Student: Which surface does this antibody Fv cover? The target is the C-terminal domain of a Sphaerotilaceae type II secretion protein, GspB.

Target: MPRLAELPDSTRRDLPKLAISGSVYSDDPASRFVMINGEVMREGARLGPELVLEHIGPRELVLRFRGQRYRQPI

Starting Fv: VH: EVQLVESGGGLVQPGGSLRLSCAASGFTILDKRIHWVRQAPGKGLEWVASILSLVGDTSYADSVKGRFTISADTSKNTAYLQMNSLRAEDTAVYYCARLLQFEFIGEKFEDYWGQGTLVTVSS VL: DIQMTQSPSSLSASVGDRVTITCRASQSVYSYLAWYQQKPGKAPKLLIYSASSLQSGVPSRFSGSRSGTDFTLTISSLQPEDFATYYCQQRQSYPFTFGQGTKVEIK

Structure prediction before any mutation:
Amino acid sequence: MPRLAELPDSTRRDLPKLAISGSVYSDDPASRFVMINGEVMREGARLGPELVLEHIGPRELVLRFRGQRYRQPI
Amino acid sequence: EVQLVESGGGLVQPGGSLRLSCAASGFTILDKRIHWVRQAPGKGLEWVASILSLVGDTSYADSVKGRFTISADTSKNTAYLQMNSLRAEDTAVYYCARLLQFEFIGEKFEDYWGQGTLVTVSS
Amino acid sequence: DIQMTQSPSSLSASVGDRVTITCRASQSVYSYLAWYQQKPGKAPKLLIYSASSLQSGVPSRFSGSRSGTDFTLTISSLQPEDFATYYCQQRQSYPFTFGQGTKVEIK
């Protein structure tokens, strides 16, 4: 699974700028959240028409953009 | 049914103070950001302030920084806008709103707005 | 702060006309842009979110599009009930700034 920086330039240009400002990790997925652009986001959040927050890990997020999964550090 | 109800508007002299309330029902304000948006008579919409109570996060428009304070009492499910050092240009209808930036899969994207409360700052 | 420049300030059109309103952001807001309709004495009503997504209950004659930092609201066939003022609002970053509005008048 590529990191954000490993995505093609054309793909990265189309991604929104996400300001990650904190997170809570838990073994219980329902207790996880991450602060993105000043909002509380949970797994399954749609961050744009083509962008889904799939997983909140302890140190990184997994996102899906246009069907492409990638990981981004918290 | 989600509702937001503003109260506390009225007539106040320049330099005075007023506190607006935004009572929410049909959802809990703890993890939903509450916004204040104002509209001067015959003018456009201006975003004023927001609060996310879960983490105590607030933000303000430059035009009100240092004069207005947004707060919330989650036990009353109510947000507040404390307005100090009021000026004539603060005259407006003040709306509270729940505005979403993101949606969740399987949930509707919805804004909710109150009816507005009029604040008039006049000698 | 992100400035939203909305045009025109007002327009007059006939029932059935195609109406186009534009907003330009001073920097990238990606797709985080909303379009509102407001009638006198009423709170704003959300029409379009995420630049192009039609809000539930909004007629399909309304549509939104994005080209870079340029955003367009289109009414494909203007109806008498569309007489209102329209605003764009960016939701990329605080403050969530609005355009100055476009008053649509029916000829």

Tutor: Mainly the strands and connecting loops from Phe33 to Leu47, plus a patch around Pro16. Target residues have no prefix, while H: and L: mark the antibody's heavy and light chains, each numbered sequentially. Structures and outcomes alike are computed, not measured, with each effect drawn from comparing modelled interfaces.

Student: What does H:Ile105→Pro do in CDR-H3?

Tutor: It is predicted to boost binding, and this mutant becomes the running best. Isoleucine touches Gly44 and Val52 and makes a backbone hydrogen bond with Gly44. Proline keeps only the packing on Gly44, which H:Phe104 now also touches. Fewer contacts at position 105 hardly explain a gain, but proline may hold the loop in a suitable shape.

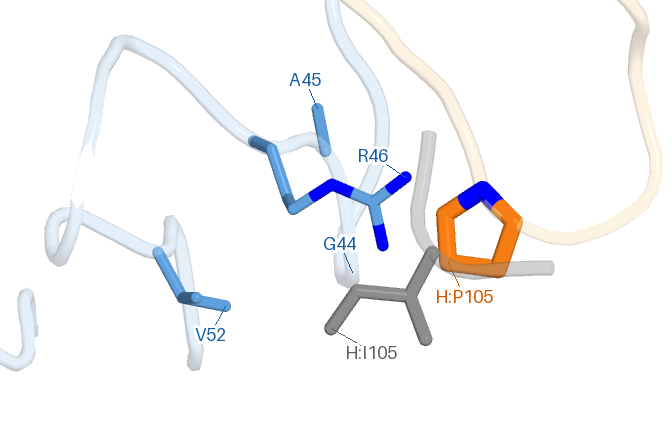
H:Ile105→Pro near Gly44, Ala45, Arg46 and Val52, with the old side chain gray, the new one orange and target residues blue. These views use one predicted model apiece and draw its polar contacts as dashes; the text goes by what most predictions agree on, which may be fewer bonds.

Student: What about H:Leu54→Asp in CDR-H2?

Tutor: Predicted affinity decreases sharply, so the running best stands. Leucine lies against Phe33, whereas the aspartate mutant cannot be placed reliably. Putting a charge against an aromatic ring probably costs both hydrophobic contact and favorable hydration.

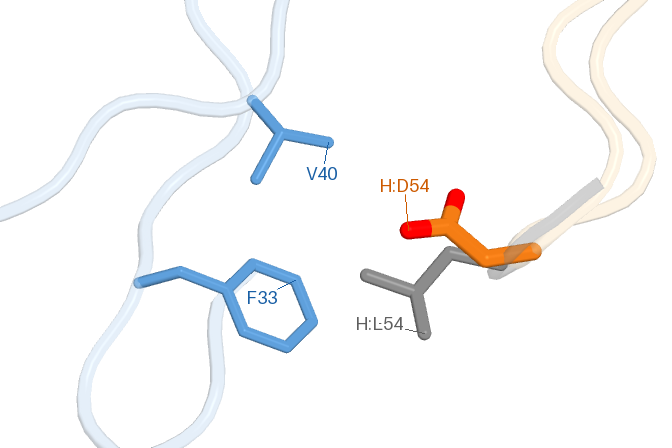
H:Leu54→Asp beside Phe33 and Val40.

Student: And H:Glu103→Gln in CDR-H3?

Tutor: The calculation favors it, and it joins H:Pro105 in the running best. Glutamine gives up the salt bridge and packing with Arg46 but retains the backbone hydrogen bond. Elsewhere, H:Phe104 shifts from Arg42 and Gly44 to Met41, H:Pro105 reaches Arg42, and H:Asp31 meets Val40. The loop's overall fit may matter more than that charge pair.

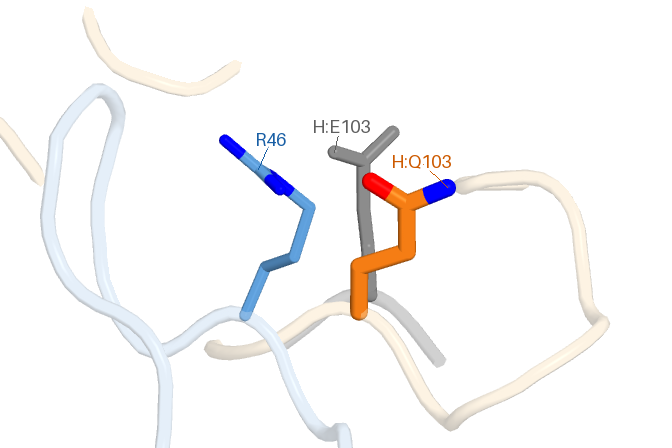
H:Glu103→Gln next to Arg46.

Student: How does H:Leu52→Tyr fare in CDR-H2?

Tutor: Predicted affinity is about the same, so leucine stays. It packs against Met35 and Val40, while tyrosine trades Met35 for Glu39 and adds a hydrogen bond to the Val40 backbone. H:Gln101 gains a hydrogen bond to Asn37, but H:Asp31 loses its salt bridge to Arg42 and H:Arg33 its bond to Gly38. Gains and losses seem to cancel.

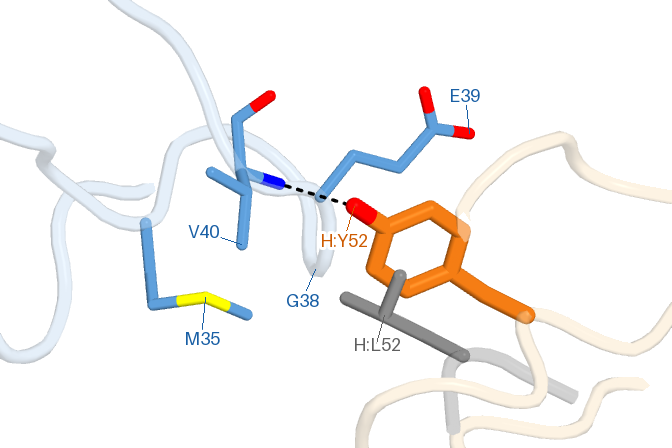
H:Leu52→Tyr with Met35, Gly38, Glu39 and Val40.

Student: Suppose H:Arg33→His in CDR-H1 is paired with H:Pro105→Tyr.

Tutor: The pair is expected to reduce affinity, and neither edit is kept. Histidine preserves arginine's hydrogen bond to the Gly38 backbone. Proline by now lies along Arg42, Glu43, Gly44 and Ala45, whereas tyrosine touches only Gly44. That poorer fit is a plausible cause, though the two edits cannot be separated.

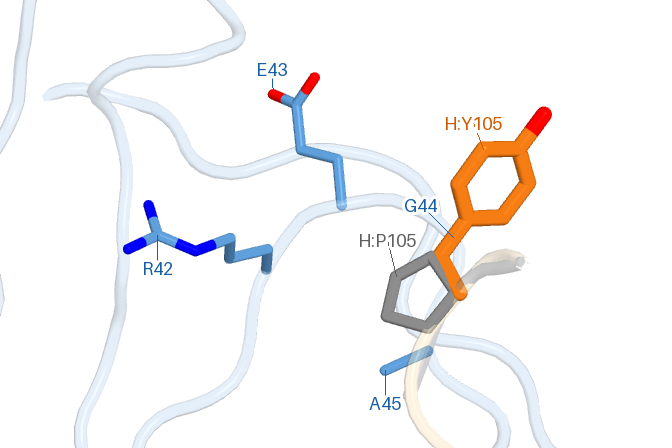
H:Pro105→Tyr by Arg42, Glu43, Gly44 and Ala45.

Student: What happens with H:Phe104→Gln plus L:Phe96→Trp in CDR-L3?

Tutor: Predicted affinity increases, and both enter the running best. Glutamine keeps phenylalanine's contact with Met41 and adds hydrogen bonds to the backbone of Val40 and Arg42, which a phenyl ring cannot offer. Tryptophan just grazes Glu39, where the old residue had no consistent target contact. L:Gln92 also gains a bond to the Lys17 backbone. Glutamine's new bonds are an appealing explanation, but neither edit is tested alone.

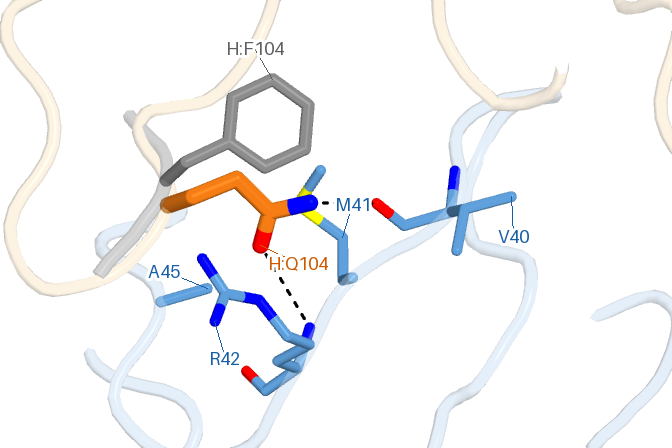
H:Phe104→Gln among Val40, Met41, Arg42 and Ala45.

Student: What does H:Leu52→Ile give?

Tutor: No real change in predicted binding, so the running best keeps leucine. Isoleucine holds on to Val40 but loses Met35. Like tyrosine, it suggests that this position accepts different shapes that still rest against Val40.

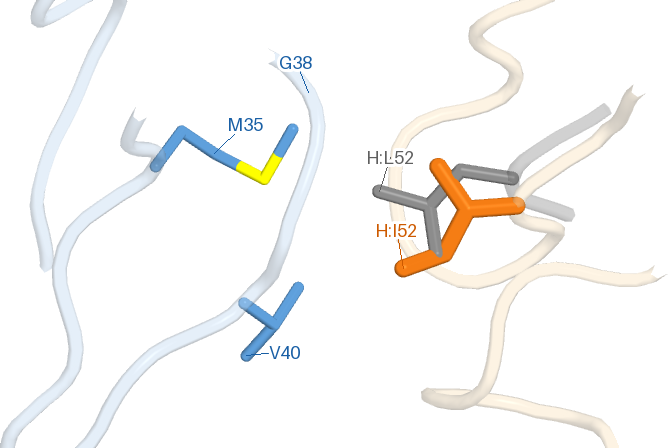
H:Leu52→Ile near Met35, Gly38 and Val40.

Student: And L:Tyr30→Asn in CDR-L1?

Tutor: The calculation rates it about level with the running best, and it is not adopted. Tyrosine lies against Pro16, Pro49 and Phe65. The smaller asparagine keeps Pro16 and hydrogen-bonds to the Asp14 backbone, so a polar contact may be making up for the lost ring packing.

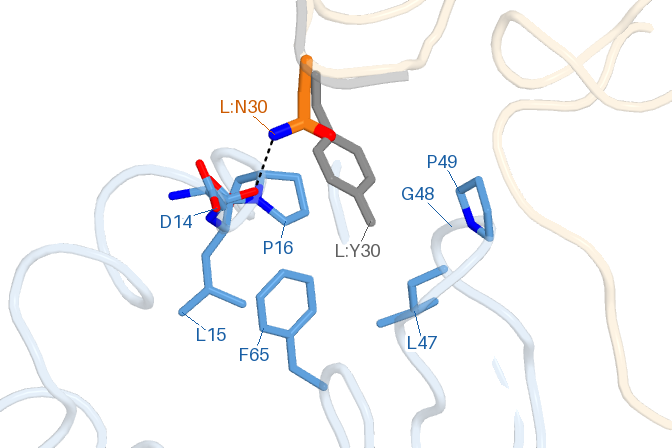
L:Tyr30→Asn with Asp14, Leu15, Pro16, Leu47, Gly48, Pro49 and Phe65.

Student: How about H:Gln103→Tyr?

Tutor: It is predicted to diminish binding, so glutamine remains. Tyrosine keeps the backbone bond with Arg46 and adds packing against that residue. However, H:Gln101 loses its packing on Asn37, H:Phe102 loses Leu18, and H:Pro105 loses Arg42. Accommodating the ring may pull its neighbors out of position.

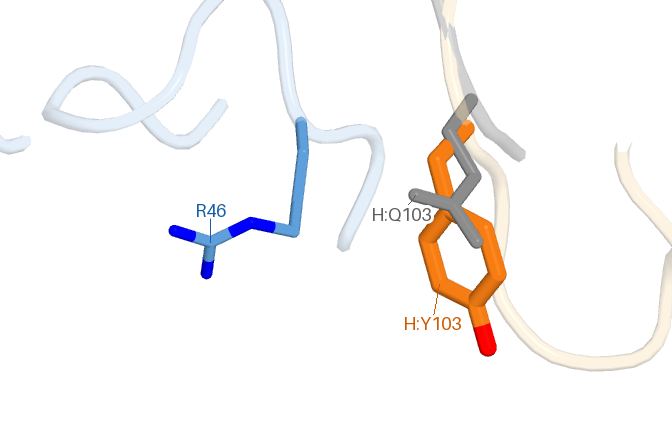
H:Gln103→Tyr beside Arg46.

Student: What comes of H:Gln101→His, also in CDR-H3?

Tutor: The calculation disfavors it, leaving the running best as it is. Glutamine rests against Asn37, and histidine adds a hydrogen bond there and contact with Glu39. Yet H:Phe102 again slips off Leu18, and H:Pro105 off Arg42. The stiffer side chain seems to gain locally at the expense of the rest of the loop.

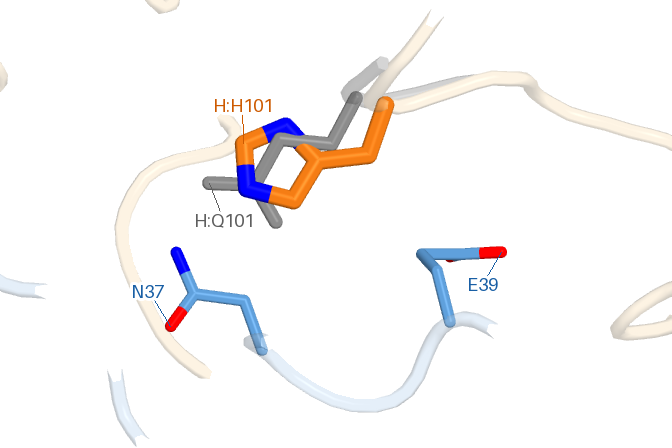
H:Gln101→His next to Asn37 and Glu39.

Student: And its neighbor, with H:Phe102→Tyr?

Tutor: This is expected to reduce affinity greatly, so phenylalanine stays. It nestles among Leu18, Ile36, Asn37, Glu39, Met41 and Leu47. Tyrosine hydrogen-bonds to Asn37 but loses Leu18 and Ile36, and contacts made by H:Gln101, H:Pro105 and L:Tyr30 go too. This largely hydrophobic pocket probably has no comfortable place for a hydroxyl.

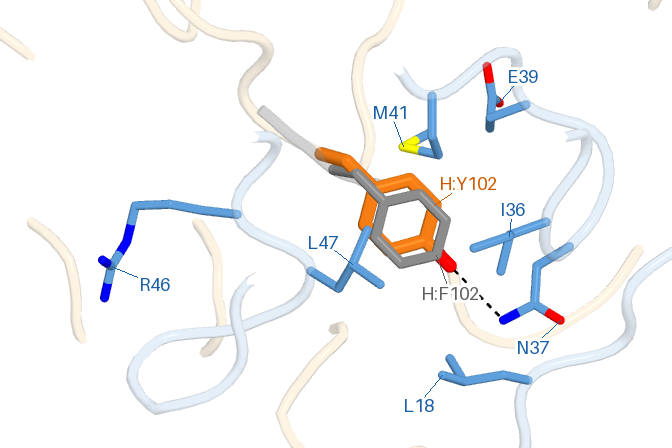
H:Phe102→Tyr with Leu18, Ile36, Asn37, Glu39, Met41, Arg46 and Leu47.

Student: What is the effect of H:Leu100→Asn, earlier in that loop?

Tutor: It is expected to enhance affinity, and this mutant becomes the running best. Both side chains only brush Glu39, so the benefit looks indirect. H:Gln101 gains a hydrogen bond to Asn37, and the H:Phe102 backbone gains one to Glu39, although H:Arg33 loses its packing on Gly38. A smaller, polar residue may let the loop settle against Asn37 and Glu39.

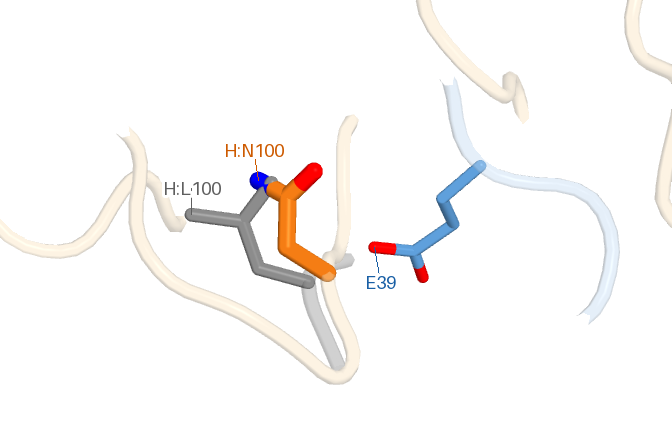
H:Leu100→Asn near Glu39.

Student: What if H:Leu52→Tyr is combined with H:Pro105→Trp?

Tutor: Predicted affinity decreases, and both are set aside. Tyrosine here touches Met35 and Val40, just as leucine does. Tryptophan keeps only Gly44 from proline's stretch of Arg42 to Ala45, and H:Asp31 loses Val40. Since H:Tyr52 alone makes little difference in an earlier background, replacing proline is the likelier cause.

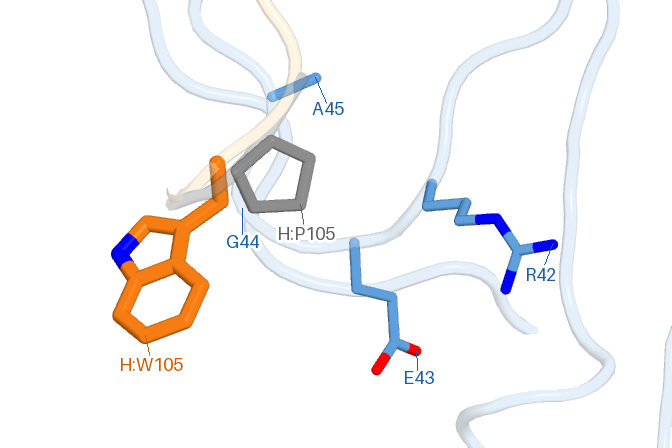
H:Pro105→Trp by Arg42, Glu43, Gly44 and Ala45.

Student: And H:Gln103→Trp together with H:Gln104→Phe?

Tutor: The calculation strongly disfavors this mutant, so both glutamines remain. Tryptophan keeps the backbone bond with Arg46 and spreads over Arg46, Gly48 and Pro49. Phenylalanine touches Arg42, Gly44 and Ala45, but gives up Met41 and the hydrogen bonds to the Val40 and Arg42 backbone. H:Gln101 also loses its bonds to Asn37 and Glu39. Extra aromatic packing apparently cannot replace that polar network, though each edit's share is unknown.

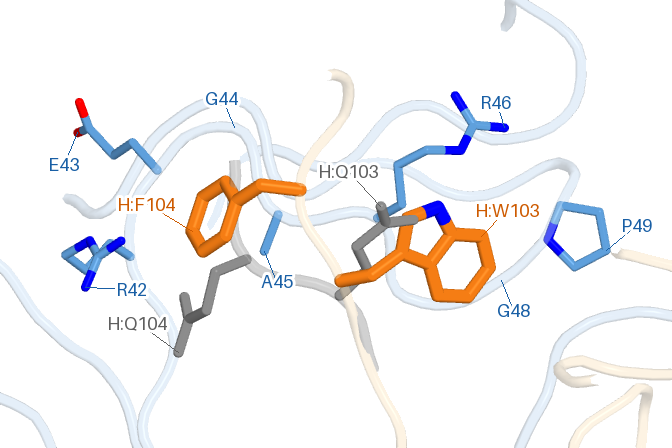
H:Gln103→Trp and H:Gln104→Phe with Arg42, Glu43, Gly44, Ala45, Arg46, Gly48 and Pro49.

Student: What about L:Ser50→Asn in CDR-L2?

Tutor: Predicted binding is essentially unchanged, and serine is retained. Both small polar residues rest against Pro49, with no new interaction to distinguish them.

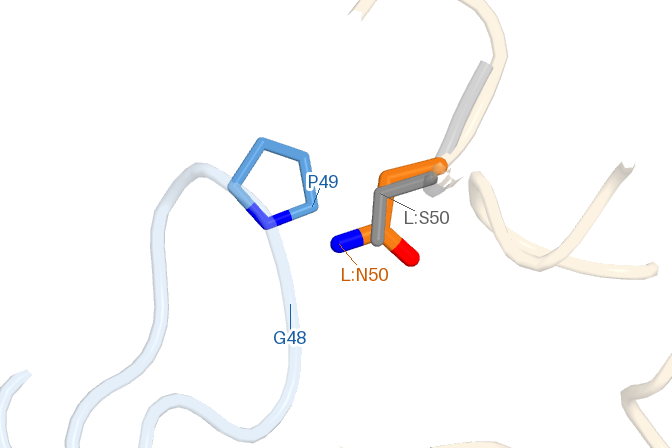
L:Ser50→Asn beside Gly48 and Pro49.

Student: Which design is best overall?

Tutor: The one carrying H:Leu100→Asn, H:Glu103→Gln, H:Phe104→Gln, H:Ile105→Pro and L:Phe96→Trp. The calculation favors it over the start by a wide margin, and its interface is modelled with confidence.

Final Fv: VH: EVQLVESGGGLVQPGGSLRLSCAASGFTILDKRIHWVRQAPGKGLEWVASILSLVGDTSYADSVKGRFTISADTSKNTAYLQMNSLRAEDTAVYYCARLNQFQQPGEKFEDYWGQGTLVTVSS VL: DIQMTQSPSSLSASVGDRVTITCRASQSVYSYLAWYQQKPGKAPKLLIYSASSLQSGVPSRFSGSRSGTDFTLTISSLQPEDFATYYCQQRQSYPWTFGQGTKVEIK

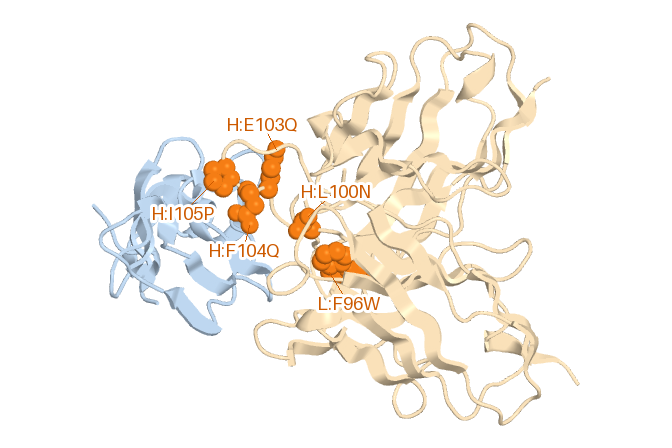
The whole final complex, with the target pale blue, the binder pale orange and side chains that differ from the start as orange spheres.

Student: So what does this target want from a binder?

Tutor: The predictions favor an interface centered on CDR-H3, with H:Phe102 in the pocket lined by Leu18, Ile36, Met41 and Leu47. Around it they favor modest polar residues: H:Asn100 in support, H:Gln101 at Asn37 and Glu39, H:Gln103 pairing backbones with Arg46, and probably H:Gln104 bonding to the Val40 and Arg42 backbone. Compact H:Pro105 suits the stretch from Arg42 to Ala45, and hydrophobic H:Leu54 suits Phe33. There is more freedom at H:52, L:30 and L:50.

They disfavor aspartate against Phe33, a hydroxyl on the ring at H:102, histidine at H:101 and bulky aromatics at H:103 or, judging from paired edits, H:105. Above all, avoid adding a local contact that unsettles the rest of the loop.